# A nanobody against a nuclease, swap by swap

Our target was a nuclease, or possibly one domain of it, and our binder was a single-domain antibody, a nanobody.

The target sequence: MSTELESLAERLLHDRVSAAGGLCPKLAPVDAGIPDRLVIWEGRVYLVELKRPGGRVRPIQVAWHNRARQAGVEVVLLSGTVEVATWLDDLGVPPLPPRRRGGGRVRRLCD

The starting nanobody: DVQLQASGGGSVQAGGSLRLSCVASQNVLNIPSMGWYRQVPGSQRERVALIRLNHATYAGSVEGRFTISRDNAKNSIYLQMNNLKPEDSAVYYCRAYYFGYYWGQGTQVTVSS

Folding the sequences together gives this model.
């Protein structure tokens, strides 16, 4: 899968959290297995990694996620815009406002 | 991957109670989020209740009547549904997030007047 699809998921995550008043900074990677996205929303902290297309979840990631969760932090690995949107909906982050159209409506969706 | 088995549906009269169960194939302590959704024919699935770590959230229409809980020993979550109303009639689905989203089979709940 192209880096363009991963960038769309990253943009959706960042834009939706930021528009709702949360924080979504990218972390500088230091150690292997640590997610590179932080989400702060309504007093809670979440660690998020965006999954590469076709990538498998490695055992070291599973172990790190489980340890972080046992320490009280939610950690997720999300693939694509649909999983990002689903996760954000679960958190109660409002959807982005509808885009303005330049005076006309879109004829219809691409099939 | 996570496999989910939902059960406990049935028919009750309005005001009655049911308890739904969902058994997971992974240790529920390692599953970041689990929850219940429901669907009537012709509509999209709607969120009913979610449990994440020690935090439960509910749809406004069921708050105060439904309780989601986790039983780590049985690798299960439950939905206790009290004071049931005809509008609660639906197929109920269990969903989990575990490195992806996974759904169980539906269980029918029918509430008659």
């Amino acid at each position: 899968m192209s880096t363009e699809l991963e960038s769309l998921a990253e943009r959706l995550l960042h834009d939706r959290v930021s528009a709702a008043g949360g924080l979504c900074p990218k972390l500088a990677p230091v150690d292997a297995g640590i997610p590179d996205r932080l989400v702060i929303w309504e007093g809670r902290v979440y660690l998020v990694e965006l999954k590469r297309p076709g990538g498998r979840v490695r055992p070291i990631q599973v172990a790190w996620h489980n340890r972080a969760r046992q320490a009280g932090v939610e950690v997720v690995l999300l693939s694509g815009t649909v999983e990002v949107a689903t996760w954000l909906d679960d958190l109660g982050v409002p959807p982005l406002p509808p885009r303005r159209r330049g005076g006309g409506r879109v004829r219809r969706l691409c099939d | 991957d996570v496999q989910l088995q939902a059960s406990g549906g049935g028919s009750v009269q309005a005001g009655g109670s049911l308890r739904l169960s969902c058994v997971a194939s992974q240790n529920v302590l390692n599953i970041p989020s689990m929850g219940w959704y429901r669907q009537v024919p012709g509509s999209q699935r709607e969120r009913v209740a979610l449990i994440r770590l020690n935090h439960a959230t509910y749809a406004g229409s069921v708050e105060g009547r439904f309780t989601i809980s986790r039983d780590n020993a049985k690798n299960s979550i439950y939905l206790q549904m009290n004071n049931l109303k005809p509008e609660d009639s639906a197929v109920y689905y269990c969903r989990a997030y575990y490195f992806g989203y996974y759904w169980g089979q539906g269980t029918q709940v029918t509430v008659s007047s």

The site spanned two helical stretches and the strand between them. It offered a hydrophobic patch around target V57, V62, V76 and L77, bordered by charged residues including R69, E74, E83 and D90. Numbering runs sequentially along each chain and follows no antibody scheme.

Everything we will say about binding comes from a computed assessment of modelled structures, and none of it was measured. Each variant carried swaps in the nanobody and was compared with the parent sequence, meaning the best design up to that point.

## The binding loops and the target's strand

Let's begin with L29W and L53S. With these swaps, the nanobody ended up binding worse in the prediction. In CDR1, L29 had only grazed target R69, while L53 in CDR2 had rested against it. Neither replacement kept a steady contact. Serine may have been too short to reach, but the swaps came together, so we cannot apportion the loss.

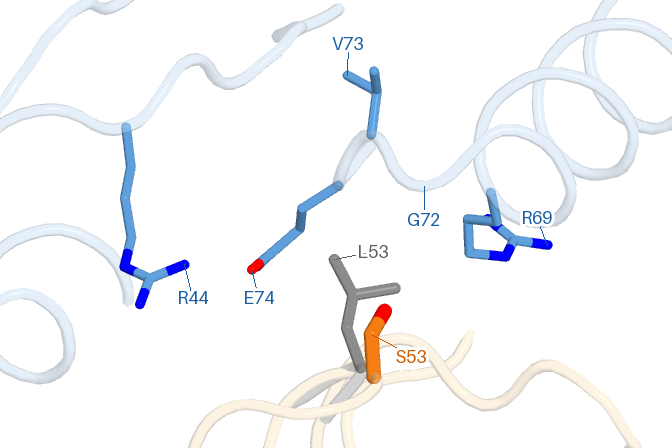
L53S near target R69 and E74, with the old side chain in gray, the new one in orange and the target's residues in blue. Only one of the repeated predictions is pictured each time, with dashes for its possible hydrogen bonds; the text counts only contacts that most of the models share.

Then came Y97G and F99G, in CDR3. Predicted affinity after this pair fell sharply. Y97 had lain against target V76 and L78 and hydrogen-bonded to the backbone of L77, while F99 had covered target V57, V62, H65 and L77. With both rings gone, the model could not place the nanobody reliably, presumably because so much buried surface had disappeared.

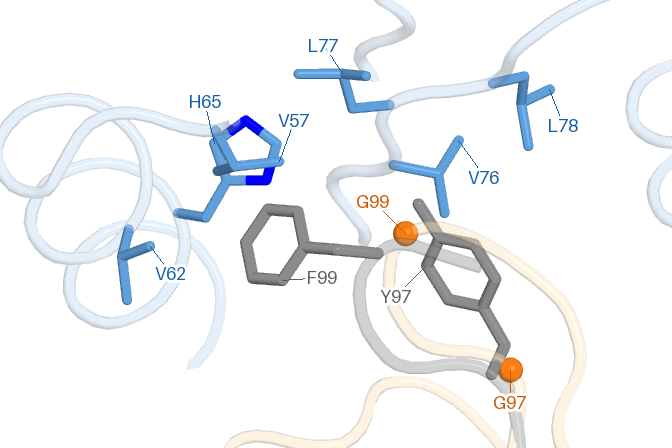
Y97G and F99G, laid onto the parent's pose, with target V57, V62, H65, V76, L77 and L78.

In the Y97H variant, the modelled bond with the target was stronger than in the parent sequence. Histidine gave up target L78 but kept V76 and the hydrogen bond to the L77 backbone. Nanobody N30 gained a hydrogen bond to target Q70, and P32 reached target V76, although L53 left target R69 and R52 neared the like-charged target R44. Perhaps the smaller polar ring let the loops settle differently. Y97H was carried forward.

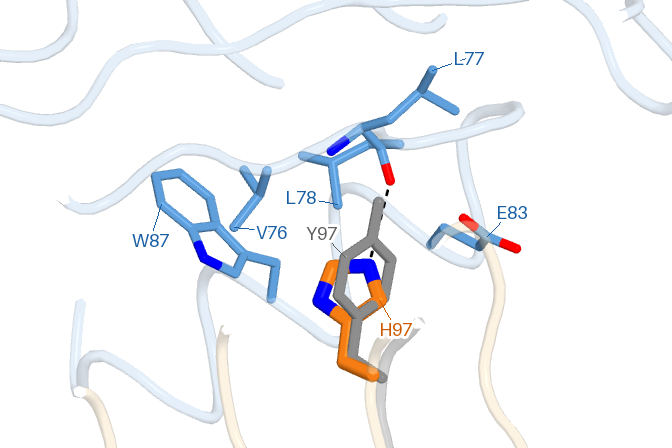
Y97H beside target V76, L77 and L78.

As for H55Y with H97I, the nanobody was predicted to bind far worse, and no dependable pose emerged. H55, in CDR2, had leaned on target R44 and hydrogen-bonded to it. Tyrosine there was bulkier, and isoleucine at 97 had no polar group for the target's L77 backbone. Either could have been responsible.

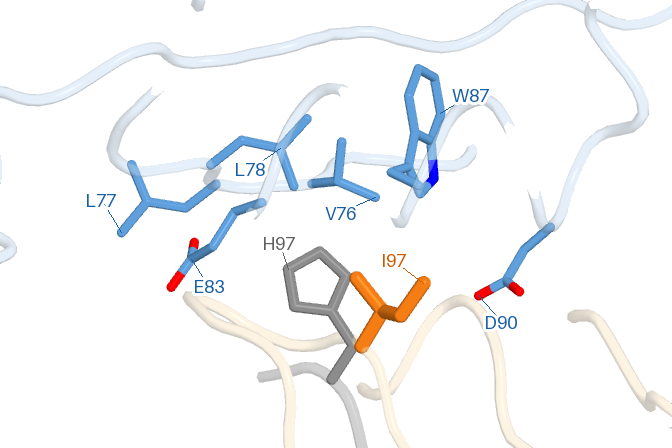
H97I with target V76, L77 and L78.

## Around the helix carrying target R69

Computed affinity after N30T and L53K was greatly reduced, and the docking became uncertain. N30 had touched target N66 and hydrogen-bonded to R69 and Q70, and L53 had sat against target E74. You might expect lysine to suit that glutamate, but target R44 and R69 were also nearby. Repulsion, or threonine's shorter reach, may explain the result.

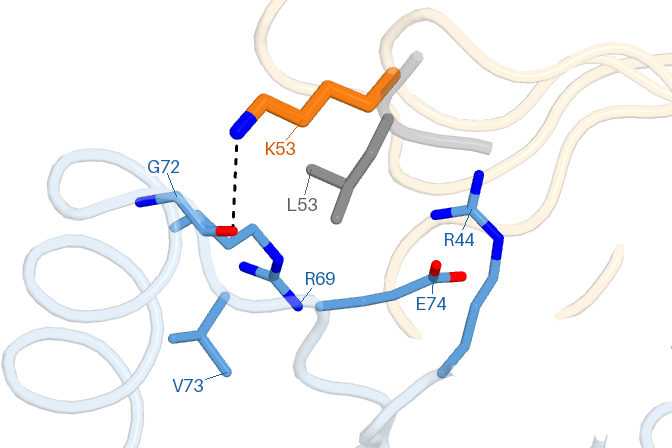
L53K among target R44, R69 and E74.

In the F99A variant, the predicted bond was far weaker than in the parent sequence. This swap alone left the model without a trustworthy placement. A methyl group could hardly fill the space among target V57, V62, H65 and L77, which suggests that the phenyl ring was an anchor.

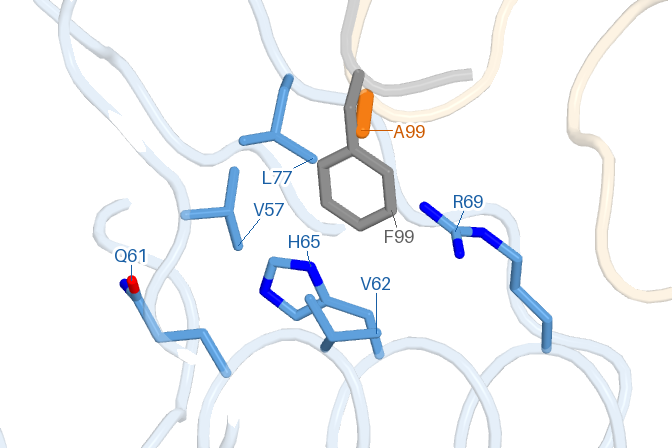
F99A facing target V57, V62, H65 and L77.

With Y98R and F99Y, the nanobody ended up a poorer binder in the model. Y98 had brushed target V62, N66 and R69, and arginine brushed only V62 and N66. Y99 kept the hydrophobic contacts and hydrogen-bonded to target H65, but N30 lost target Q70. Burying a hydroxyl may have been costly, as may bringing a positive charge near target R69.

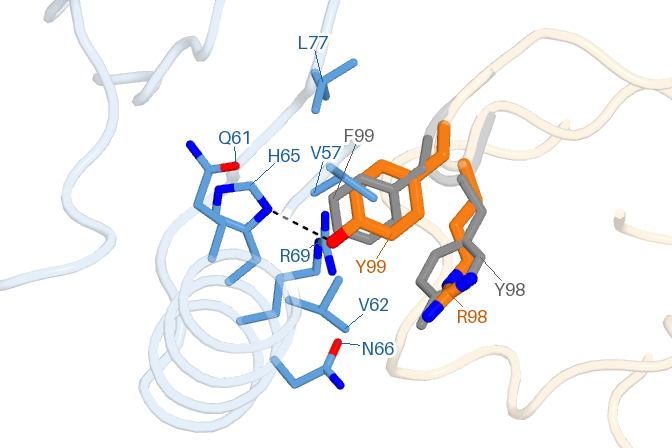
Y98R and F99Y with target V62, H65, N66, R69 and L77.

After L29Q and L53I, predicted affinity improved. Q29 made only glancing contact with target R69 and Q70. But where L53 had met just target E74, isoleucine nestled against R69, G72, V73 and E74. Nanobody N54 gained a hydrogen bond to the target's G72 backbone, and R52 moved away from target R44. The contacts pointed toward position 53, though this pair could not establish that. Both swaps were kept.

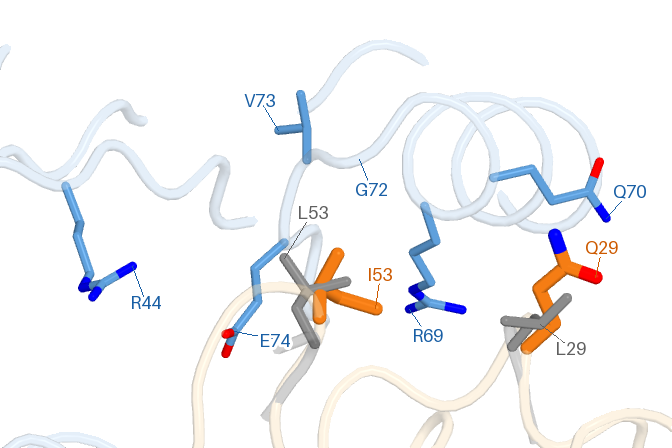
L29Q and L53I with target R69, Q70, G72, V73 and E74.

In the variant with N54T and Y98V, the computed bond was weaker than the parent's. T54 traded the hydrogen bond to target G72 for one to R44. Y98 had by now been resting on target R69, whereas valine merely skimmed target L77, and neighbouring F99 lost target H65. Either swap could have loosened the fit.

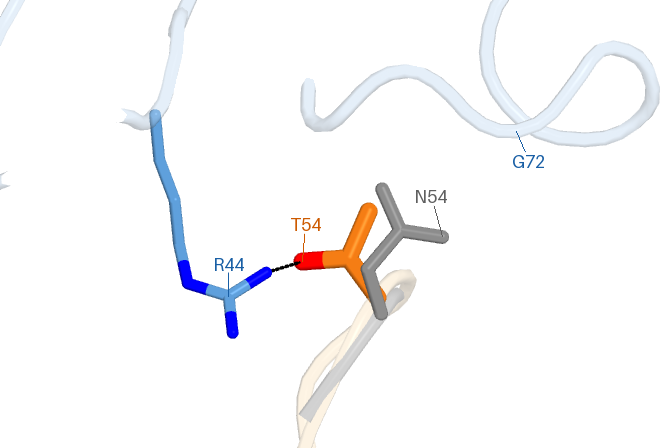
N54T with target R44 and G72.

As for Y98H alone, the nanobody was expected to bind worse. Histidine made no lasting contact where tyrosine had met target R69. F99 again lost target H65, and N30 lost target Q70, although N54 found target R44. The larger ring seemed to help seat its neighbours along this helix.

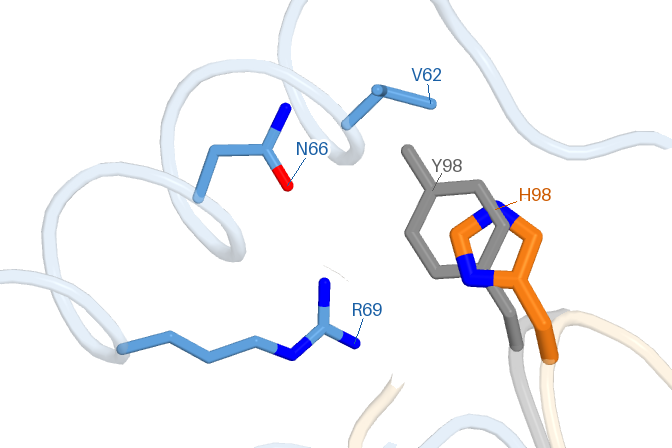
Y98H near target V62, N66 and R69.

Modelled affinity after the reversal I53L was reduced. Leucine still lay against target G72, V73 and E74, but it missed R69. N54 lost its bond to target G72, and R52 drifted back toward target R44. So isoleucine itself mattered here: the two side chains have identical atoms, and branching nearer the backbone apparently fitted better.

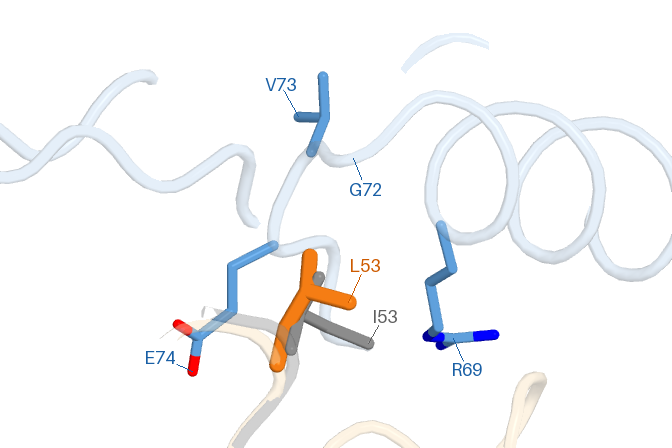
I53L against target R69, G72, V73 and E74.

## The helix carrying target E83 and D90

In the variant with P32A and G100R, the predicted bond was stronger than in the parent sequence. Alanine in CDR1 only grazed the target R69 and V76 that proline had pressed against, along with E74 and V75. In CDR3, glycine had scarcely reached target E83, but arginine lay along it and formed a salt bridge. Y98 also gained a backbone hydrogen bond with target R69. The charge pair was a plausible reason, though neither swap was isolated. Both went forward.

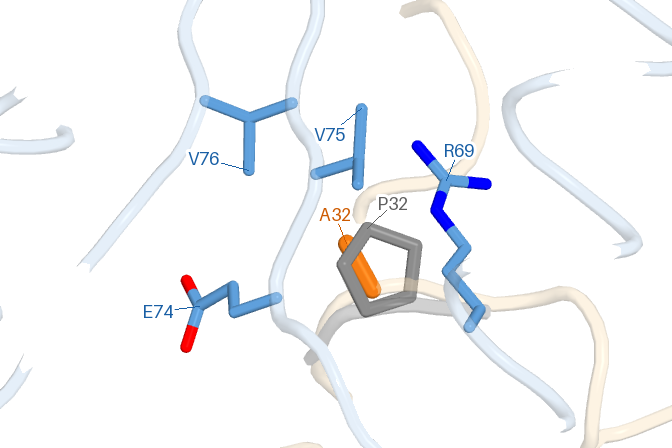
P32A beside target R69, E74, V75 and V76.

With R100L, the nanobody ended up binding far worse in the model. Leucine could make no salt bridge and hardly reached target E83. Framework R47 also lost its hydrogen bond to target D89 and its salt bridge with D90. The arginine at 100 therefore appeared to steady contacts along the whole acidic helix.

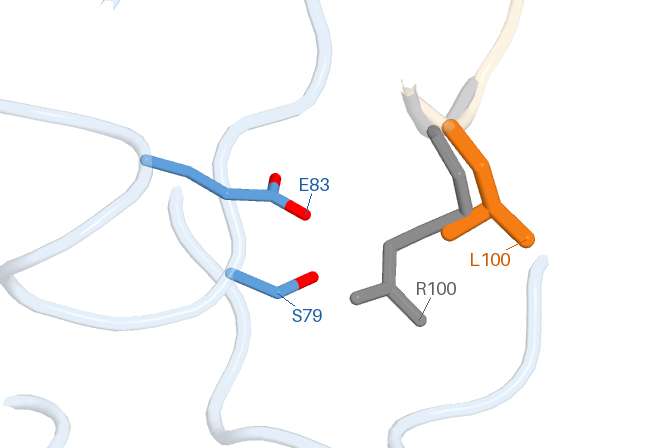
R100L near target S79 and E83.

Expected affinity after Q29L and Y98S dropped. Leucine no longer brushed target Q70, serine lost the backbone hydrogen bond with target R69, and N30 lost its bond to target Q70. That matched the earlier losses on replacing Y98, although position 29 may have contributed.

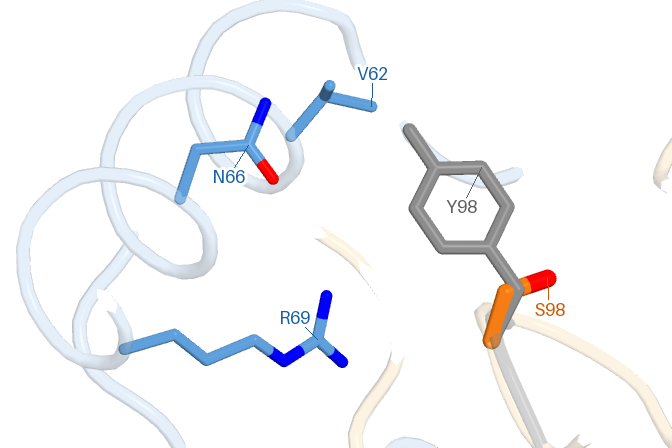
Y98S near target V62, N66 and R69.

In the L50F variant, the modelled bond was weaker than the parent's. This CDR2 position lay against target D90 both before and after. There were even new contacts, from R47 to target D89, N54 to target R44 and H55 to target Y46. The contacts did not explain the loss.

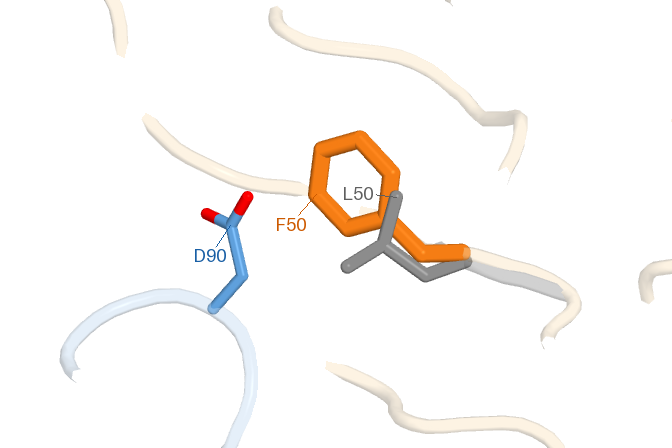
L50F beside target D90.

As for R95K, in CDR3, the nanobody was predicted to bind less well. Lysine kept the salt bridge with target D90, yet R47 lost its own bridge to that aspartate, and R100 lost its bridge to target E83. Arginine's broad, flat charged group may have organized this network in a way lysine could not.

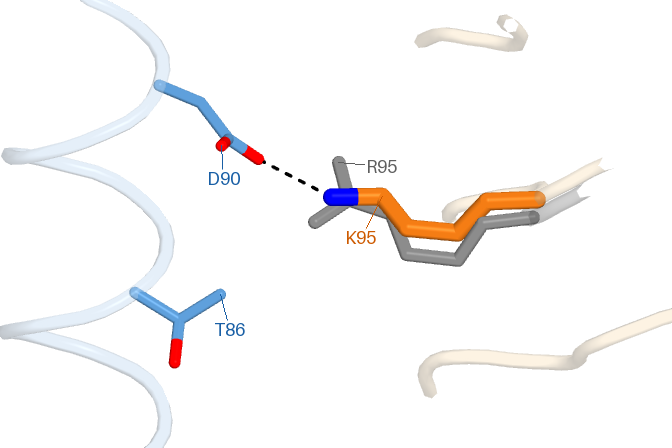
R95K with target T86 and D90.

After L50I and R100E, computed affinity was lower. Isoleucine lost steady contact with target D90, and glutamate lost it with target E83, probably through repulsion. R47 let go of target D89 and its bridge to D90. New CDR2 contacts with target R44, Y46 and E74 did not make up the difference.

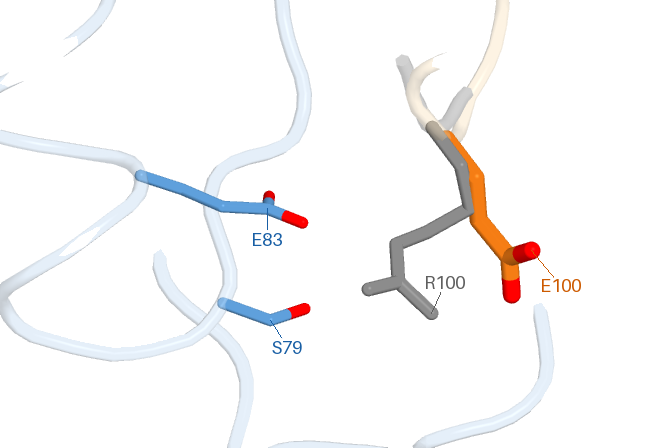
R100E near target S79 and E83.

## The flanks of the interface

In the variant with H55Q and Y101S, the predicted bond was far weaker than in the parent sequence, and the pose could not be trusted. H55 had engaged target R44, while Y101 in CDR3 had lain across target E83 and T86. Each swap removed a flat ring, and we cannot say which mattered more.

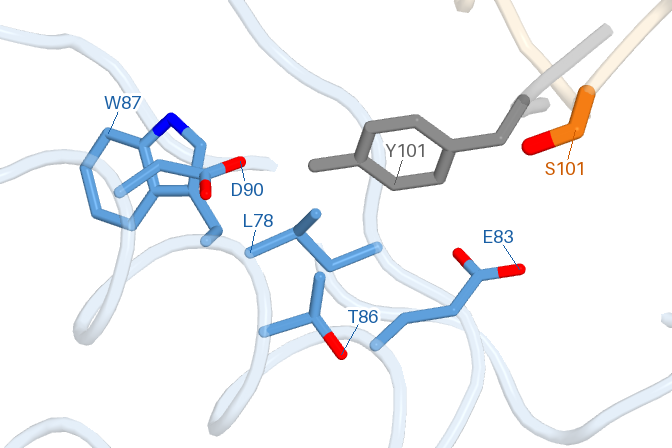
Y101S with target E83, T86 and W87.

With I31E and I53L, the nanobody ended up a far worse binder by prediction, with no reliable placement. I31, in CDR1, had only lightly touched target R69, and I53 had fitted against target R69 and G72 to E74. I53L alone had cost less, so the glutamate probably added harm, perhaps by disturbing its own loop.

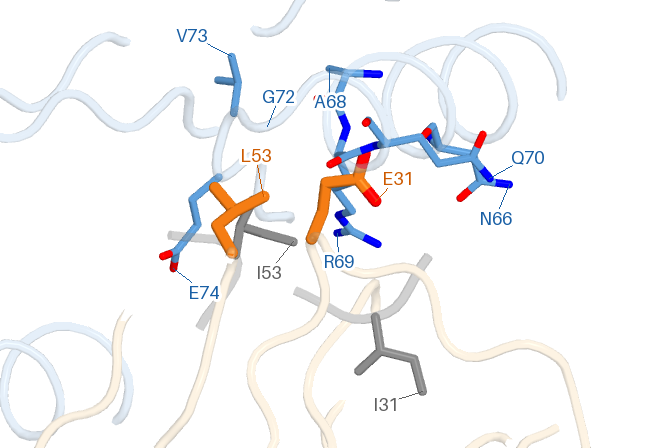
I31E and I53L, laid onto the parent's pose, with target R69, G72, V73 and E74.

## What this target wants

The best design overall carried L29Q, P32A, L53I, Y97H and G100R. It was predicted to bind far better than the starting nanobody, and its interface was modelled with confidence.

Its sequence: DVQLQASGGGSVQAGGSLRLSCVASQNVQNIASMGWYRQVPGSQRERVALIRINHATYAGSVEGRFTISRDNAKNSIYLQMNNLKPEDSAVYYCRAHYFRYYWGQGTQVTVSS

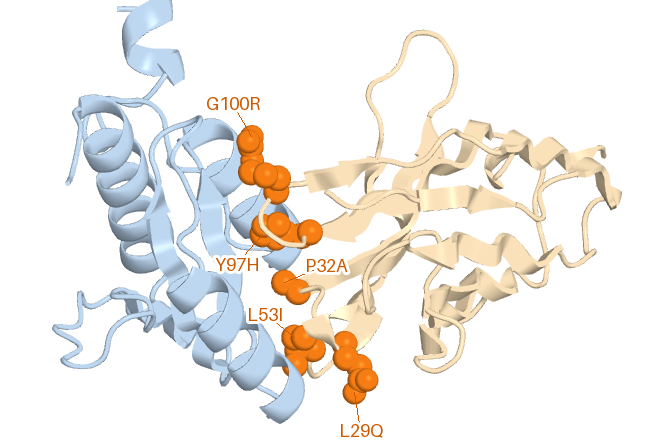
The final complex, with the target in pale blue, the nanobody in pale orange and the side chains that differ from the start as orange spheres.

So what did the predictions favor? At the centre, they favored phenylalanine at nanobody position 99, filling the patch of target V57, V62, H65 and L77. Beside it they preferred histidine at 97, bonding to the target's L77 backbone, and tyrosine at 98, by target R69. In CDR2, they preferred isoleucine at 53 against the target's G72 to E74 stretch, and leucine at 50 against target D90.

Along the acidic helix they favored arginine, at 100 for target E83 and at 95 for target D90, supported by framework Y37 and R47. Nanobody N30, R52, N54, H55 and Y101 completed the rim, although none was swapped alone, and the separate value of Q29 and A32 remained unknown.

The predictions argued against shrinking the rings at 98 and 99, and against a greasy or acidic side chain opposite target E83. They also warned against assuming that similar residues are interchangeable: leucine for isoleucine at 53 and lysine for arginine at 95 both weakened the modelled binding.